The target is a WGR domain-containing protein from Vibrio.

Target sequence: MPRSDLDGLDISTIKFKMYHCNDNGSNKLWGYTCLGADTLVVYGAKGQKLNFYRKTHQSELLARNYIDKKVKEKMKKQYQFTQINCFSKNELRFATP

Starting antibody Fv, numbered sequentially along each chain: VH: QVQLQESGPGLVKPSETLSLTCTVSGFPIEYNFWHWVRQAPGKGLEWLGVIPSKDLTYYNTPFTSRLTISVDTSKNQFSLKLSSVTAADTAVYYCARSYNRALDHWGQGTLVTVSS VL: EIVLTQSPDFQSVTPKEKVTITCRASQSVGSYLHWYQQKPDQSPKLLIKHASTLESGIPSRFSGSGSGTDFTLTINSLEAEDAATYYCQQGNNFPYTFGQGTKLEIK

Here is the predicted structure of the unmutated complex.
Amino acid sequence: MPRSDLDGLDISTIKFKMYHCNDNGSNKLWGYTCLGADTLVVYGAKGQKLNFYRKTHQSELLARNYIDKKVKEKMKKQYQFTQINCFSKNELRFATP
Amino acid sequence: QVQLQESGPGLVKPSETLSLTCTVSGFPIEYNFWHWVRQAPGKGLEWLGVIPSKDLTYYNTPFTSRLTISVDTSKNQFSLKLSSVTAADTAVYYCARSYNRALDHWGQGTLVTVSS
Amino acid sequence: EIVLTQSPDFQSVTPKEKVTITCRASQSVGSYLHWYQQKPDQSPKLLIKHASTLESGIPSRFSGSGSGTDFTLTINSLEAEDAATYYCQQGNNFPYTFGQGTKLEIK
């Protein structure tokens, strides 16, 4: 399993702001956190391992602008905040860079 | 327990601005979808709009030019301003919360009469 | 805008009878059709969410069915306290919309 997305991270300590949407019976989750110039995202179906990715931006401001845009996009699809959650490594599926 | 309470003047003069506040207890306001709904006397329910976040609102089409919904996170309140009111805006105004697209919590409602 | 049309507008009913109220949407709303009860001088109360899911605390004599454009609220064995106006509401798209209401009276 590639580890580039986890370099320098203790994923179990990362607090994700979690959002939920019921899309015609499909319960979808999306969550994020910002760490400096990085945006960390989890997403997938409720009750399944969530996909994880990390995106590095050229600045903290650009990371915040990116995530603010993503949150507005999710709210337009009627995603709603539910909770702040941490995940163990076993609860996540990591992308291959 | 989420509780919602409308407040504001019960009488507004024609052409002026109707202003209402909904005080929310039991949950932080910045993380929910907050709605205004009204009901003219003897009539049905009319959805006015929603504020999912301080920077995002959706209004029912007839109200897009006259309606402003906003939040005050420090007071845990959200508000309605309806400009240029007429007698047709006389109604009971409800604030409500939605979860998964259903309005699961409602305030008690407040009657606003538009009269000279 | 999605228009919801309820039927009937008004019904006078004997206690213990079965009551059926329908809601037709002008276009598909999937399962995002909800039912509310409103008694005189009270706020609406959510009864059924997502077409068929009974809200917590609502008596089991209430049930909902349907999907897409055609939805039904059923009250099995009407109680005197069920005299109210009933509204459907779609949550598929903004603006949210309500049906015109169905008033139930007790004979």
């Amino acid at each position: 399993m590639p580890r580039s997305d986890l370099d320098g991270l203790d994923i179990s300590t990362i607090k994700f702001k979690m959002y939920h949407c019921n899309d015609n019976g499909s319960n979808k989750l999306w969550g994020y956190t910002c760490l400096g110039a990085d945006t960390l995202v989890v997403y997938g179906a409720k009750g399944q391992k969530l996909n994880f990715y990390r995106k590095t931006h050229q600045s903290e401001l650009l990371a915040r602008n990116y995530i603010d845009k993503k949150v507005k996009e999710k709210m337009k699809k009627q995603y709603q905040f539910t909770q702040i959650n941490c995940f163990s490594k076993n609860e996540l599926r990591f992308a291959t860079p | 327990q989420v509780q919602l309470q409308e407040s504001g003047p019960g009488l507004v003069k024609p052409s002026e601005t109707l202003s209402l506040t909904c005080t929310v207890s039991g949950f932080p306001i910045e993380y929910n979808f907050w709605h205004w709904v009204r009901q003219a006397p003897g009539k049905g329910l009319e959805w006015l709009g929603v504020i999912p976040s301080k920077d995002l609102t959706y209004y029912n089409t007839p109200f897009t030019s006259r309606l402003t919904i906003s939040v005050d996170t420090s007071k845990n309140q959200f508000s309605l301003k309806l400009s240029s009111v007429t007698a047709a805006d006389t109604a009971v105004y409800y604030c409500a919360r939605s979860y998964n697209r259903a309005l699961d919590h409602w305030g008690q409602g407040t009657l606003v009469t538009v009269s000279s | 805008e999605i228009v919801l049309t309820q039927s009937p507008d008004f019904q006078s009913v004997t206690p213990k009878e079965k009551v059926t109220i329908t809601c037709r949407a002008s276009q598909s709303v999937g399962s995002y059709l909800h039912w509310y009860q409103q008694k005189p001088d009270q706020s609406p109360k959510l009864l059924i969410k997502h077409a068929s899911t009974l809200e917590s605390g609502i008596p089991s004599r209430f049930s909902g069915s349907g999907s897409g454009t055609d939805f039904t609220l059923t009250i099995n064995s009407l109680e005197a306290e069920d005299a109210a106006t009933y509204y459907c509401q779609q949550g598929n798209n903004f603006p949210y919309t309500f049906g015109q209401g169905t008033k139930l009276e007790i004979k």

Every structure and effect described here comes from computational prediction rather than measurement.

## Heavy-chain F33W

Heavy-chain F33, in CDR-H1, rests against target M75, Q78, Y79 and Q80. Would an F33W design be preferred over the starting one for engaging the target?

No, the start is predicted to bind better and remains the incumbent. The variant has no reliable modelled placement, so we can only infer that the larger ring fits poorly in these surroundings.

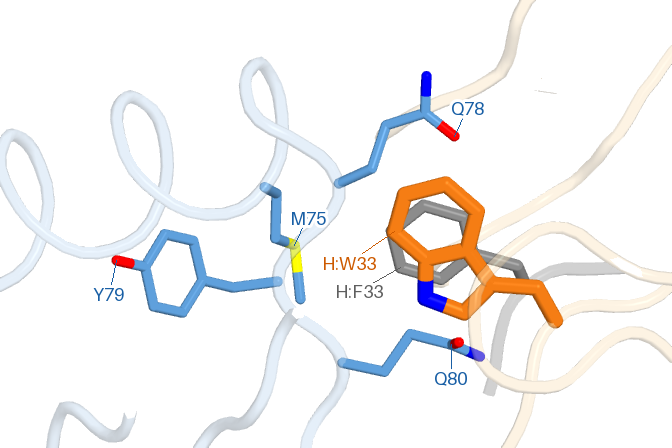
Heavy-chain F33W is shown with the old side chain gray, the new one orange, and target M75, Q78, Y79 and Q80 blue. In every panel, a dashed line is a polar contact in that particular model; the text follows the consensus of the predictions, so the two can differ.

## Light-chain G91H

Light-chain G91, in CDR-L3, hydrogen-bonds through its backbone to Q78 in a target loop. Is it true that a G91H design and the incumbent bind about equally?

It is false: predicted binding is far worse, and glycine stays. No dependable complex emerges, perhaps because a ring crowds a spot where the backbone needs to approach closely.

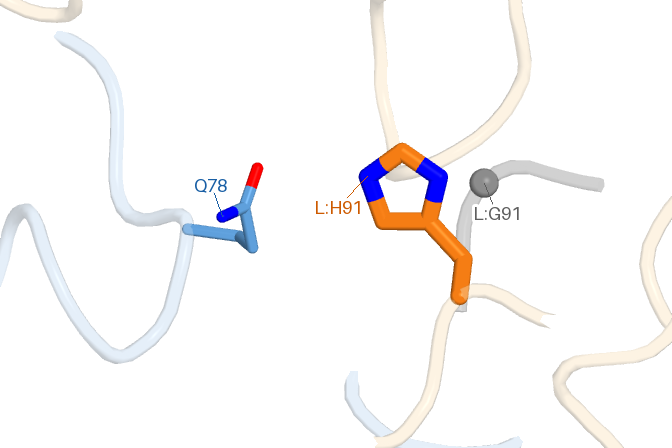
Light-chain G91H is shown beside target Q78.

## Heavy-chain Y58A

Heavy-chain Y58, in CDR-H2, lies against K76 on a target helix. Would Y58A hurt how this antibody sticks?

Yes, it is predicted to hurt, so tyrosine is kept. The variant's position is uncertain, but alanine is probably too short to replace a ring lying along the lysine.

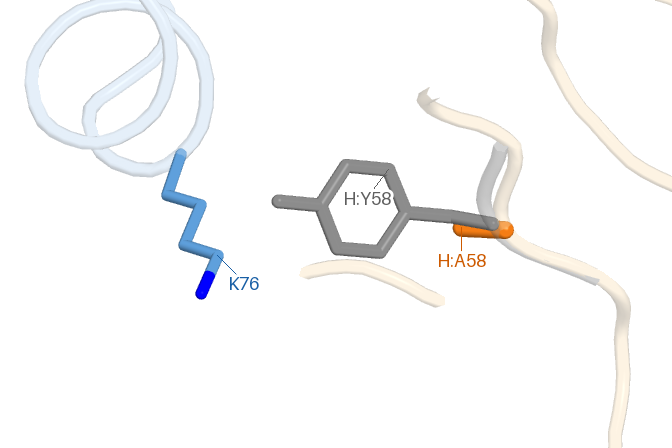
Heavy-chain Y58A appears with target K76.

## Heavy-chain R101Q

Heavy-chain R101, in CDR-H3, presses against target Q78. What does R101Q do to complex formation?

Complex formation is predicted to be strongly disfavoured, and the incumbent stands. Glutamine gives up both reach and positive charge; without a trustworthy structure, we cannot say which matters.

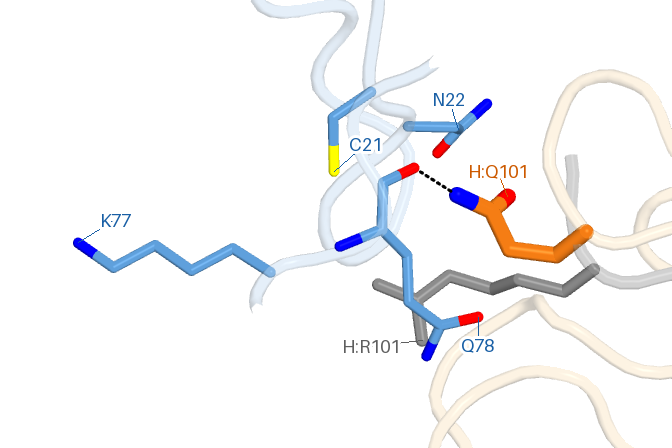
Heavy-chain R101Q is drawn with target C21, N22, K77 and Q78.

## Heavy-chain D55L

Heavy-chain D55, in CDR-H2, only grazes K72 on the target helix. Suppose D55L were present: would this become a poorer binder?

Yes, a poorer one by prediction, so aspartate remains. The variant cannot be placed with confidence, and so light a contact explains little, though a negative charge near lysine may help even at a distance.

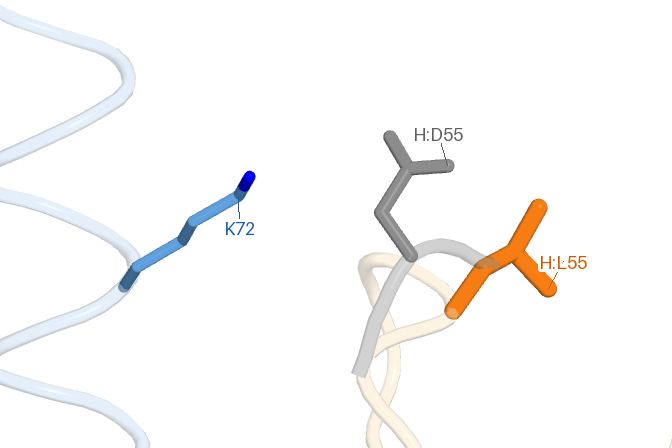
Heavy-chain D55L is shown near target K72.

## Heavy-chain F33W and N100L, light-chain N92K

This design combines heavy-chain F33W and N100L with light-chain N92K. Heavy-chain F33 touches target M75 and Q78 through Q80, while N100, in CDR-H3, hydrogen-bonds to target H20 and, by its backbone, to Q80. Light-chain N92, in CDR-L3, makes a backbone hydrogen bond to target Q78. Would this design be preferred over the incumbent?

Yes, it is predicted to bind better, and all three substitutions carry forward. Heavy-chain L100 packs against H20 and C21 on a target strand, W33 covers target M75, Q78 and Q80, and both backbone bonds survive. Heavy-chain Y99 gains contacts with target H20 and T82. Meanwhile, heavy-chain Y58 leaves target K76, and light-chain Y32 loses its bond to the target D23 backbone.

Leucine may suit the flat face of the histidine, but no substitution can take the credit alone. Since F33W by itself fares worse, either its effect depends on context or its companions outweigh it.

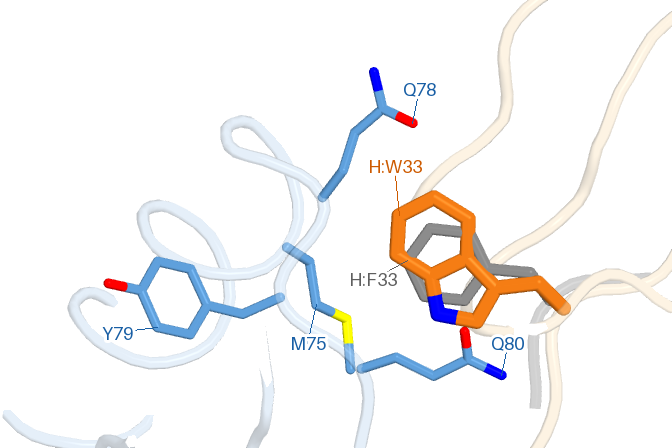
Heavy-chain F33W appears among target M75, Q78, Y79 and Q80.

## Heavy-chain R101I

In the new incumbent, heavy-chain R101 still leans on target Q78. An R101I design binds about equally well: true or false?

False; it is expected to bind far worse and is set aside. No convincing arrangement is found. With both a polar and a hydrophobic replacement falling short, arginine's length, charge or both seem important.

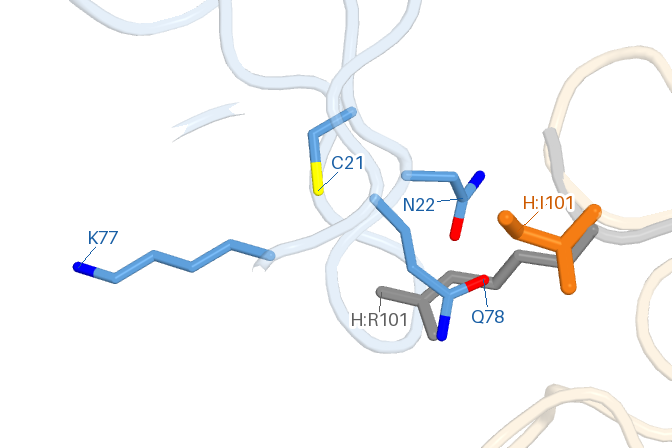
Heavy-chain R101I is overlaid on the earlier design's pose, with target C21, N22, K77 and Q78.

## Heavy-chain Y99L

Heavy-chain Y99, in CDR-H3, hydrogen-bonds to target H20 and sits against T82. Would Y99L hurt the antibody's hold?

No, it is actually predicted to help, and this design becomes the incumbent. L99 merely brushes target Q80 and T82. Heavy-chain Y31 gains a hydrogen bond to target K17, while packing is lost between heavy-chain L100 and target C21, and between light-chain Y96 and target Q78. These contacts do not readily explain the gain; a smaller side chain may let neighbouring loops settle more comfortably.

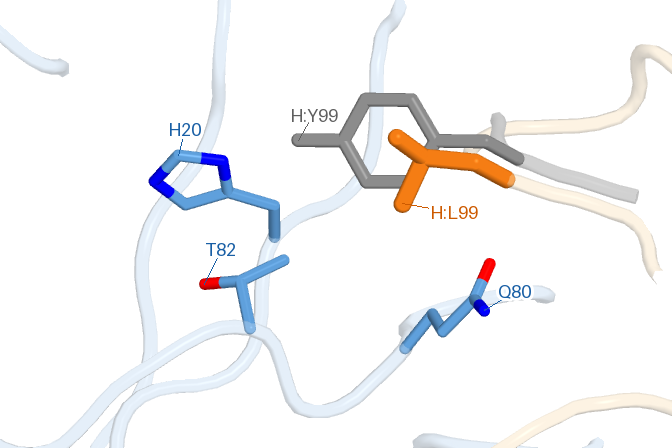
Heavy-chain Y99L is drawn with target H20, Q80 and T82.

## Heavy-chain S53L

Heavy-chain S53, in CDR-H2, nestles against M75 on the target helix. How should S53L affect complex formation?

The prediction strongly disfavours it, so serine stays. Yet L53 reaches target V71, K72 and M75, heavy-chain W33 gains a hydrogen bond to the target Y79 backbone, and heavy-chain D55 forms a salt bridge with target K72. The added contacts leave the result unexplained, although accommodating leucine may strain the wider fit.

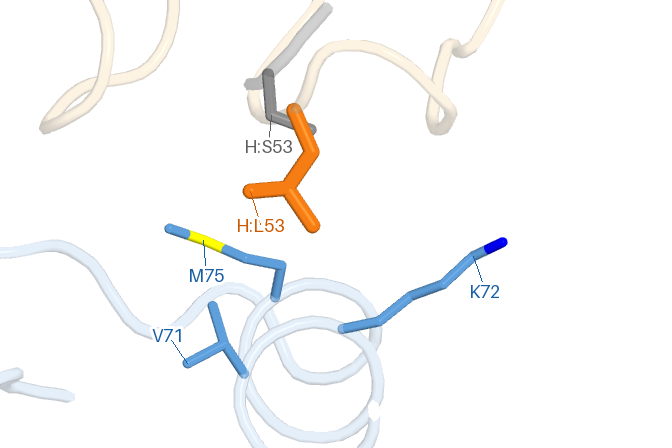
Heavy-chain S53L is shown beside target V71, K72 and M75.

## Heavy-chain L56I, light-chain G91S and Y96R

Heavy-chain L56, in CDR-H2, lies across target M75 and K76. In CDR-L3, light-chain G91 now only skims target Q78, while Y96 hydrogen-bonds to it. With heavy-chain L56I and light-chain G91S and Y96R, would we have a poorer binder?

Yes, a poorer one is predicted, and none of the three is kept. Heavy-chain I56 scarcely reaches target M75; light-chain S91 still skims target Q78, and R96 bonds to it. Light-chain S31 and H50 pick up contacts with target G25 and N22, respectively. However, heavy-chain Y31 and W33 lose theirs with target K17 and M75, and light-chain K92 loses its backbone bond to target Q78. Looser packing on the helix is a plausible cause, but the substitutions cannot be judged separately.

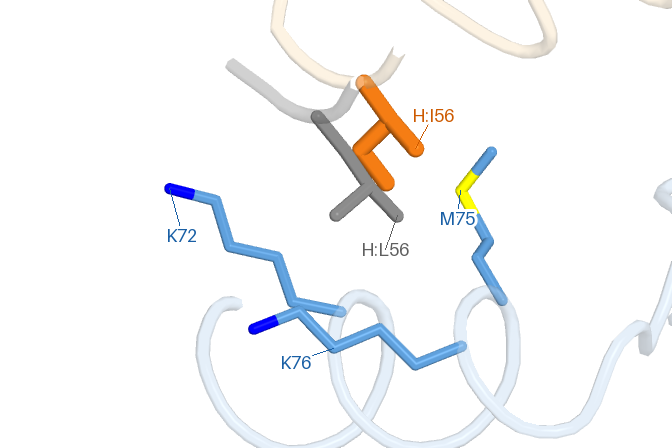
Heavy-chain L56I appears with target K72, M75 and K76.

## Heavy-chain S53V

Return to heavy-chain S53, against target M75. Would an S53V design engage the target better than the incumbent?

No, the incumbent has far better predicted binding and is retained. The variant's placement is unreliable. Like leucine, valine adds bulk and removes a hydroxyl, suggesting that this site prefers something small and polar.

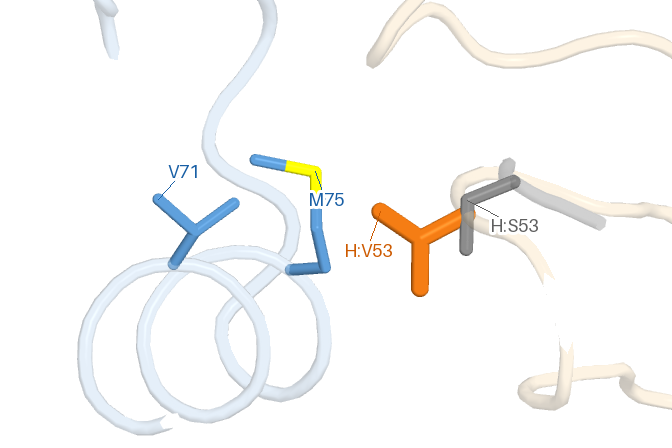
Heavy-chain S53V is drawn beside target V71 and M75.

## Light-chain F94L

Light-chain F94, in CDR-L3, packs against target Q78. Is it fair to say that F94L leaves binding about the same?

No, computed binding is far worse, so phenylalanine remains. There is no credible complex to inspect, but a flat ring may support the glutamine in a way that branched leucine cannot.

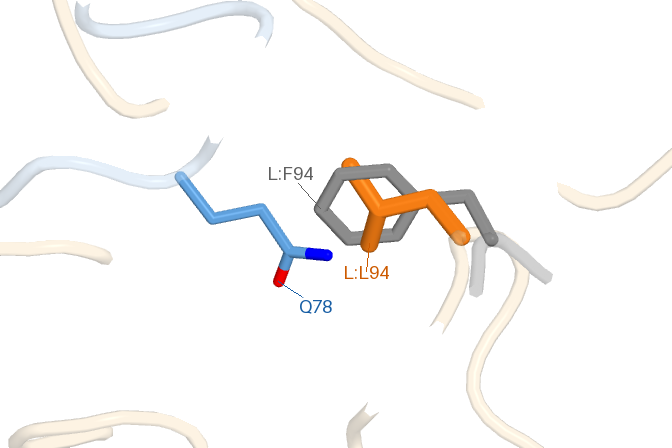
Light-chain F94L is shown with target Q78.

## Heavy-chain P52L and R101H, light-chain Y32T

Heavy-chain P52, in CDR-H2, lightly touches target M75, and heavy-chain R101 meets target Q78. Light-chain Y32, in CDR-L1, contacts target N22, D23 and N24. Would P52L, R101H and Y32T together hurt binding?

Yes, they are predicted to hurt badly, and the incumbent holds. No binding geometry is established. Losing arginine is a reasonable suspect, given its single substitutions, but the other two may contribute.

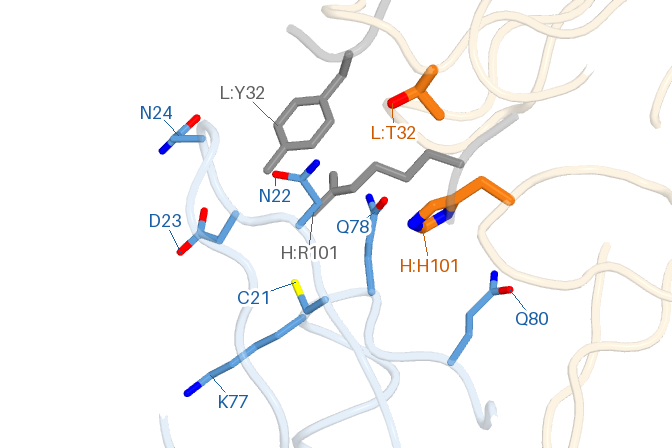
Heavy-chain R101H and light-chain Y32T appear with target C21, N22, D23, N24, K77, Q78 and Q80.

## Heavy-chain Y31L, light-chain K92D and F94L

Heavy-chain Y31, in CDR-H1, hydrogen-bonds to target K17 and rests on F81. Light-chain K92 and F94 hold target Q78 by a backbone bond and by packing, respectively. What happens to complex formation with Y31L, K92D and F94L?

It is predicted to be heavily disfavoured, and all three are dropped. The modelled arrangement is doubtful. Light-chain F94L is already very costly alone, so we learn little about its companions.

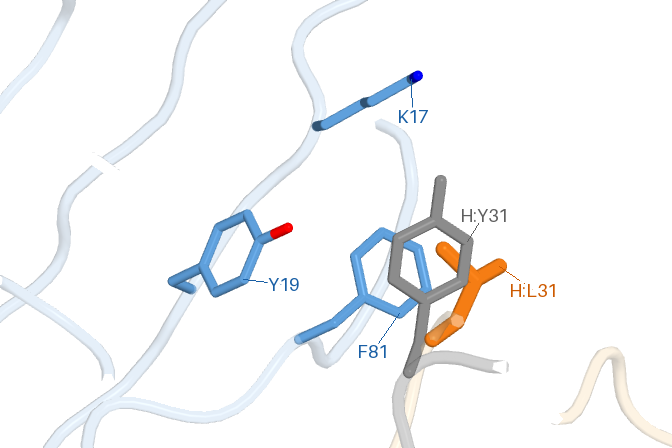
Heavy-chain Y31L is drawn with target K17, Y19 and F81.

## Light-chain F94S

Consider light-chain F94 again, lying against target Q78. If F94S were present, would the antibody be a poorer binder?

Yes, a much poorer one in the prediction, so the ring stays. This design also lacks a reliable placement. Neither leucine nor small, polar serine can stand in, which points to a need for a broad aromatic surface.

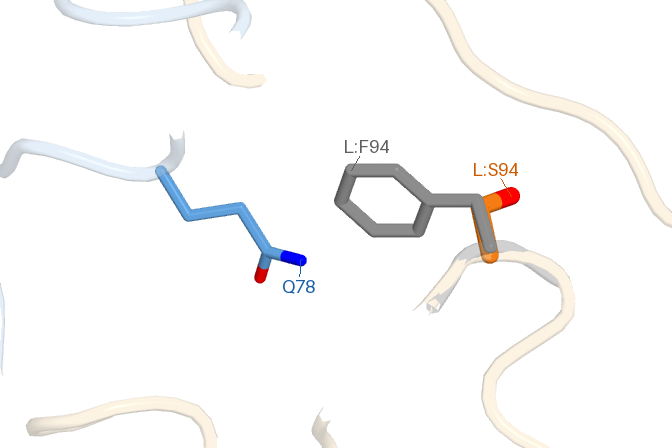
Light-chain F94S is overlaid on the earlier design's pose beside target Q78.

## Heavy-chain S53N

Heavy-chain S53N puts an amide where serine meets target M75. Would this design be favoured over the incumbent?

No, the incumbent is expected to bind better and keeps its place. N53 makes only glancing contact with M75. The penalty is milder than with leucine or valine, so polarity may help, while serine's small size still seems preferable.

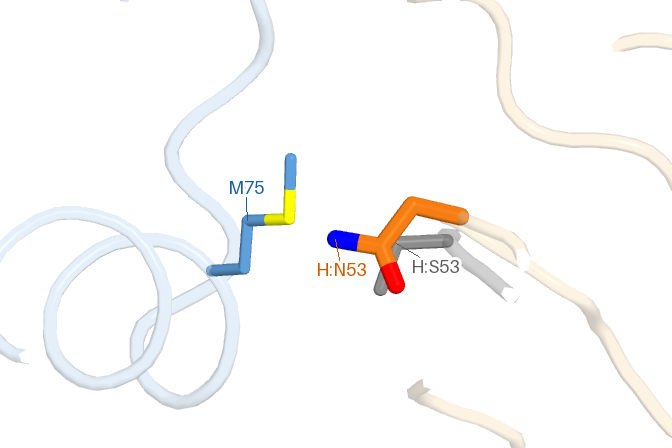
Heavy-chain S53N is shown next to target M75.

## Light-chain Y32N

Light-chain Y32 hydrogen-bonds to the backbone of target N22 and N24 and packs against N22 and D23. A Y32N design binds about as well as the incumbent: true or false?

False; it is predicted to bind better and becomes the incumbent. N32 hydrogen-bonds to target D23, which also gains a salt bridge with light-chain K92 and packing from heavy-chain R101. Light-chain G91 recovers its backbone bond to target Q78. Removing the bulky ring probably lets this acidic loop residue approach the antibody's positive side chains.

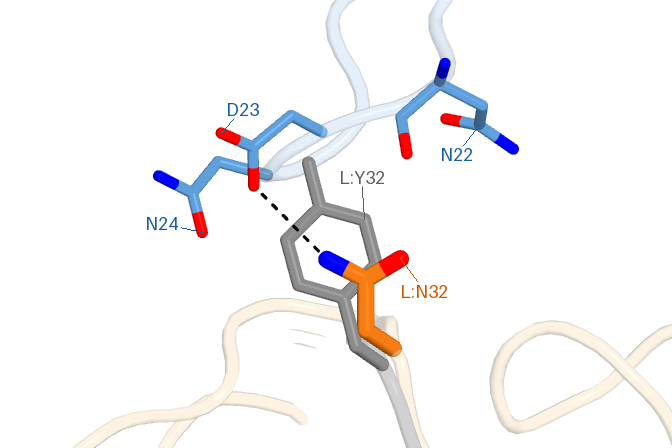
Light-chain Y32N appears with target N22, D23 and N24.

## What does this target want?

The best design overall carries heavy-chain F33W, Y99L and N100L with light-chain Y32N and N92K. It has a confidently modelled interface and is predicted to bind far better than the start.

Its sequence: VH: QVQLQESGPGLVKPSETLSLTCTVSGFPIEYNWWHWVRQAPGKGLEWLGVIPSKDLTYYNTPFTSRLTISVDTSKNQFSLKLSSVTAADTAVYYCARSLLRALDHWGQGTLVTVSS VL: EIVLTQSPDFQSVTPKEKVTITCRASQSVGSNLHWYQQKPDQSPKLLIKHASTLESGIPSRFSGSGSGTDFTLTINSLEAEDAATYYCQQGKNFPYTFGQGTKLEIK

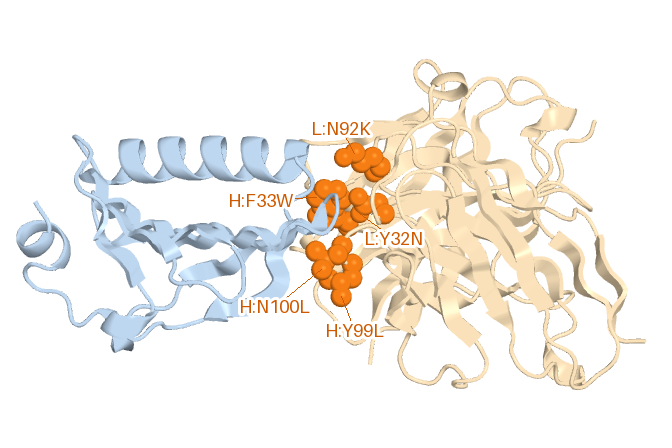
The whole final complex is shown with the target pale blue, the antibody pale orange, and side chains that differ from the start as orange spheres.

The predictions favour enclosing target Q78 with heavy-chain W33 and R101 and light-chain F94 and Y96, supported by backbone bonds from light-chain G91 and K92. The evidence is strongest for long, positive arginine at heavy-chain 101, an aromatic ring at light-chain 94 and little bulk at light-chain 91. Heavy-chain W33 is supported only alongside heavy-chain L100 and light-chain K92.

Along the target helix, they favour small, polar S53, acidic D55 and hydrophobic L56 on the heavy chain, with Y58 retained. On the strands, heavy-chain Y31 meets target K17 and F81, heavy-chain L100 covers target H20, and the backbones of heavy-chain S98 and L100 hold target Q80. Target D23 appears best served by compact, polar light-chain N32 with positive K92 nearby.

The predictions argue against enlarging heavy-chain 53, stripping the arginine or phenylalanine from around target Q78, and judging a design by its contacts alone: leucine at heavy-chain 99 touches less than tyrosine and is still preferred.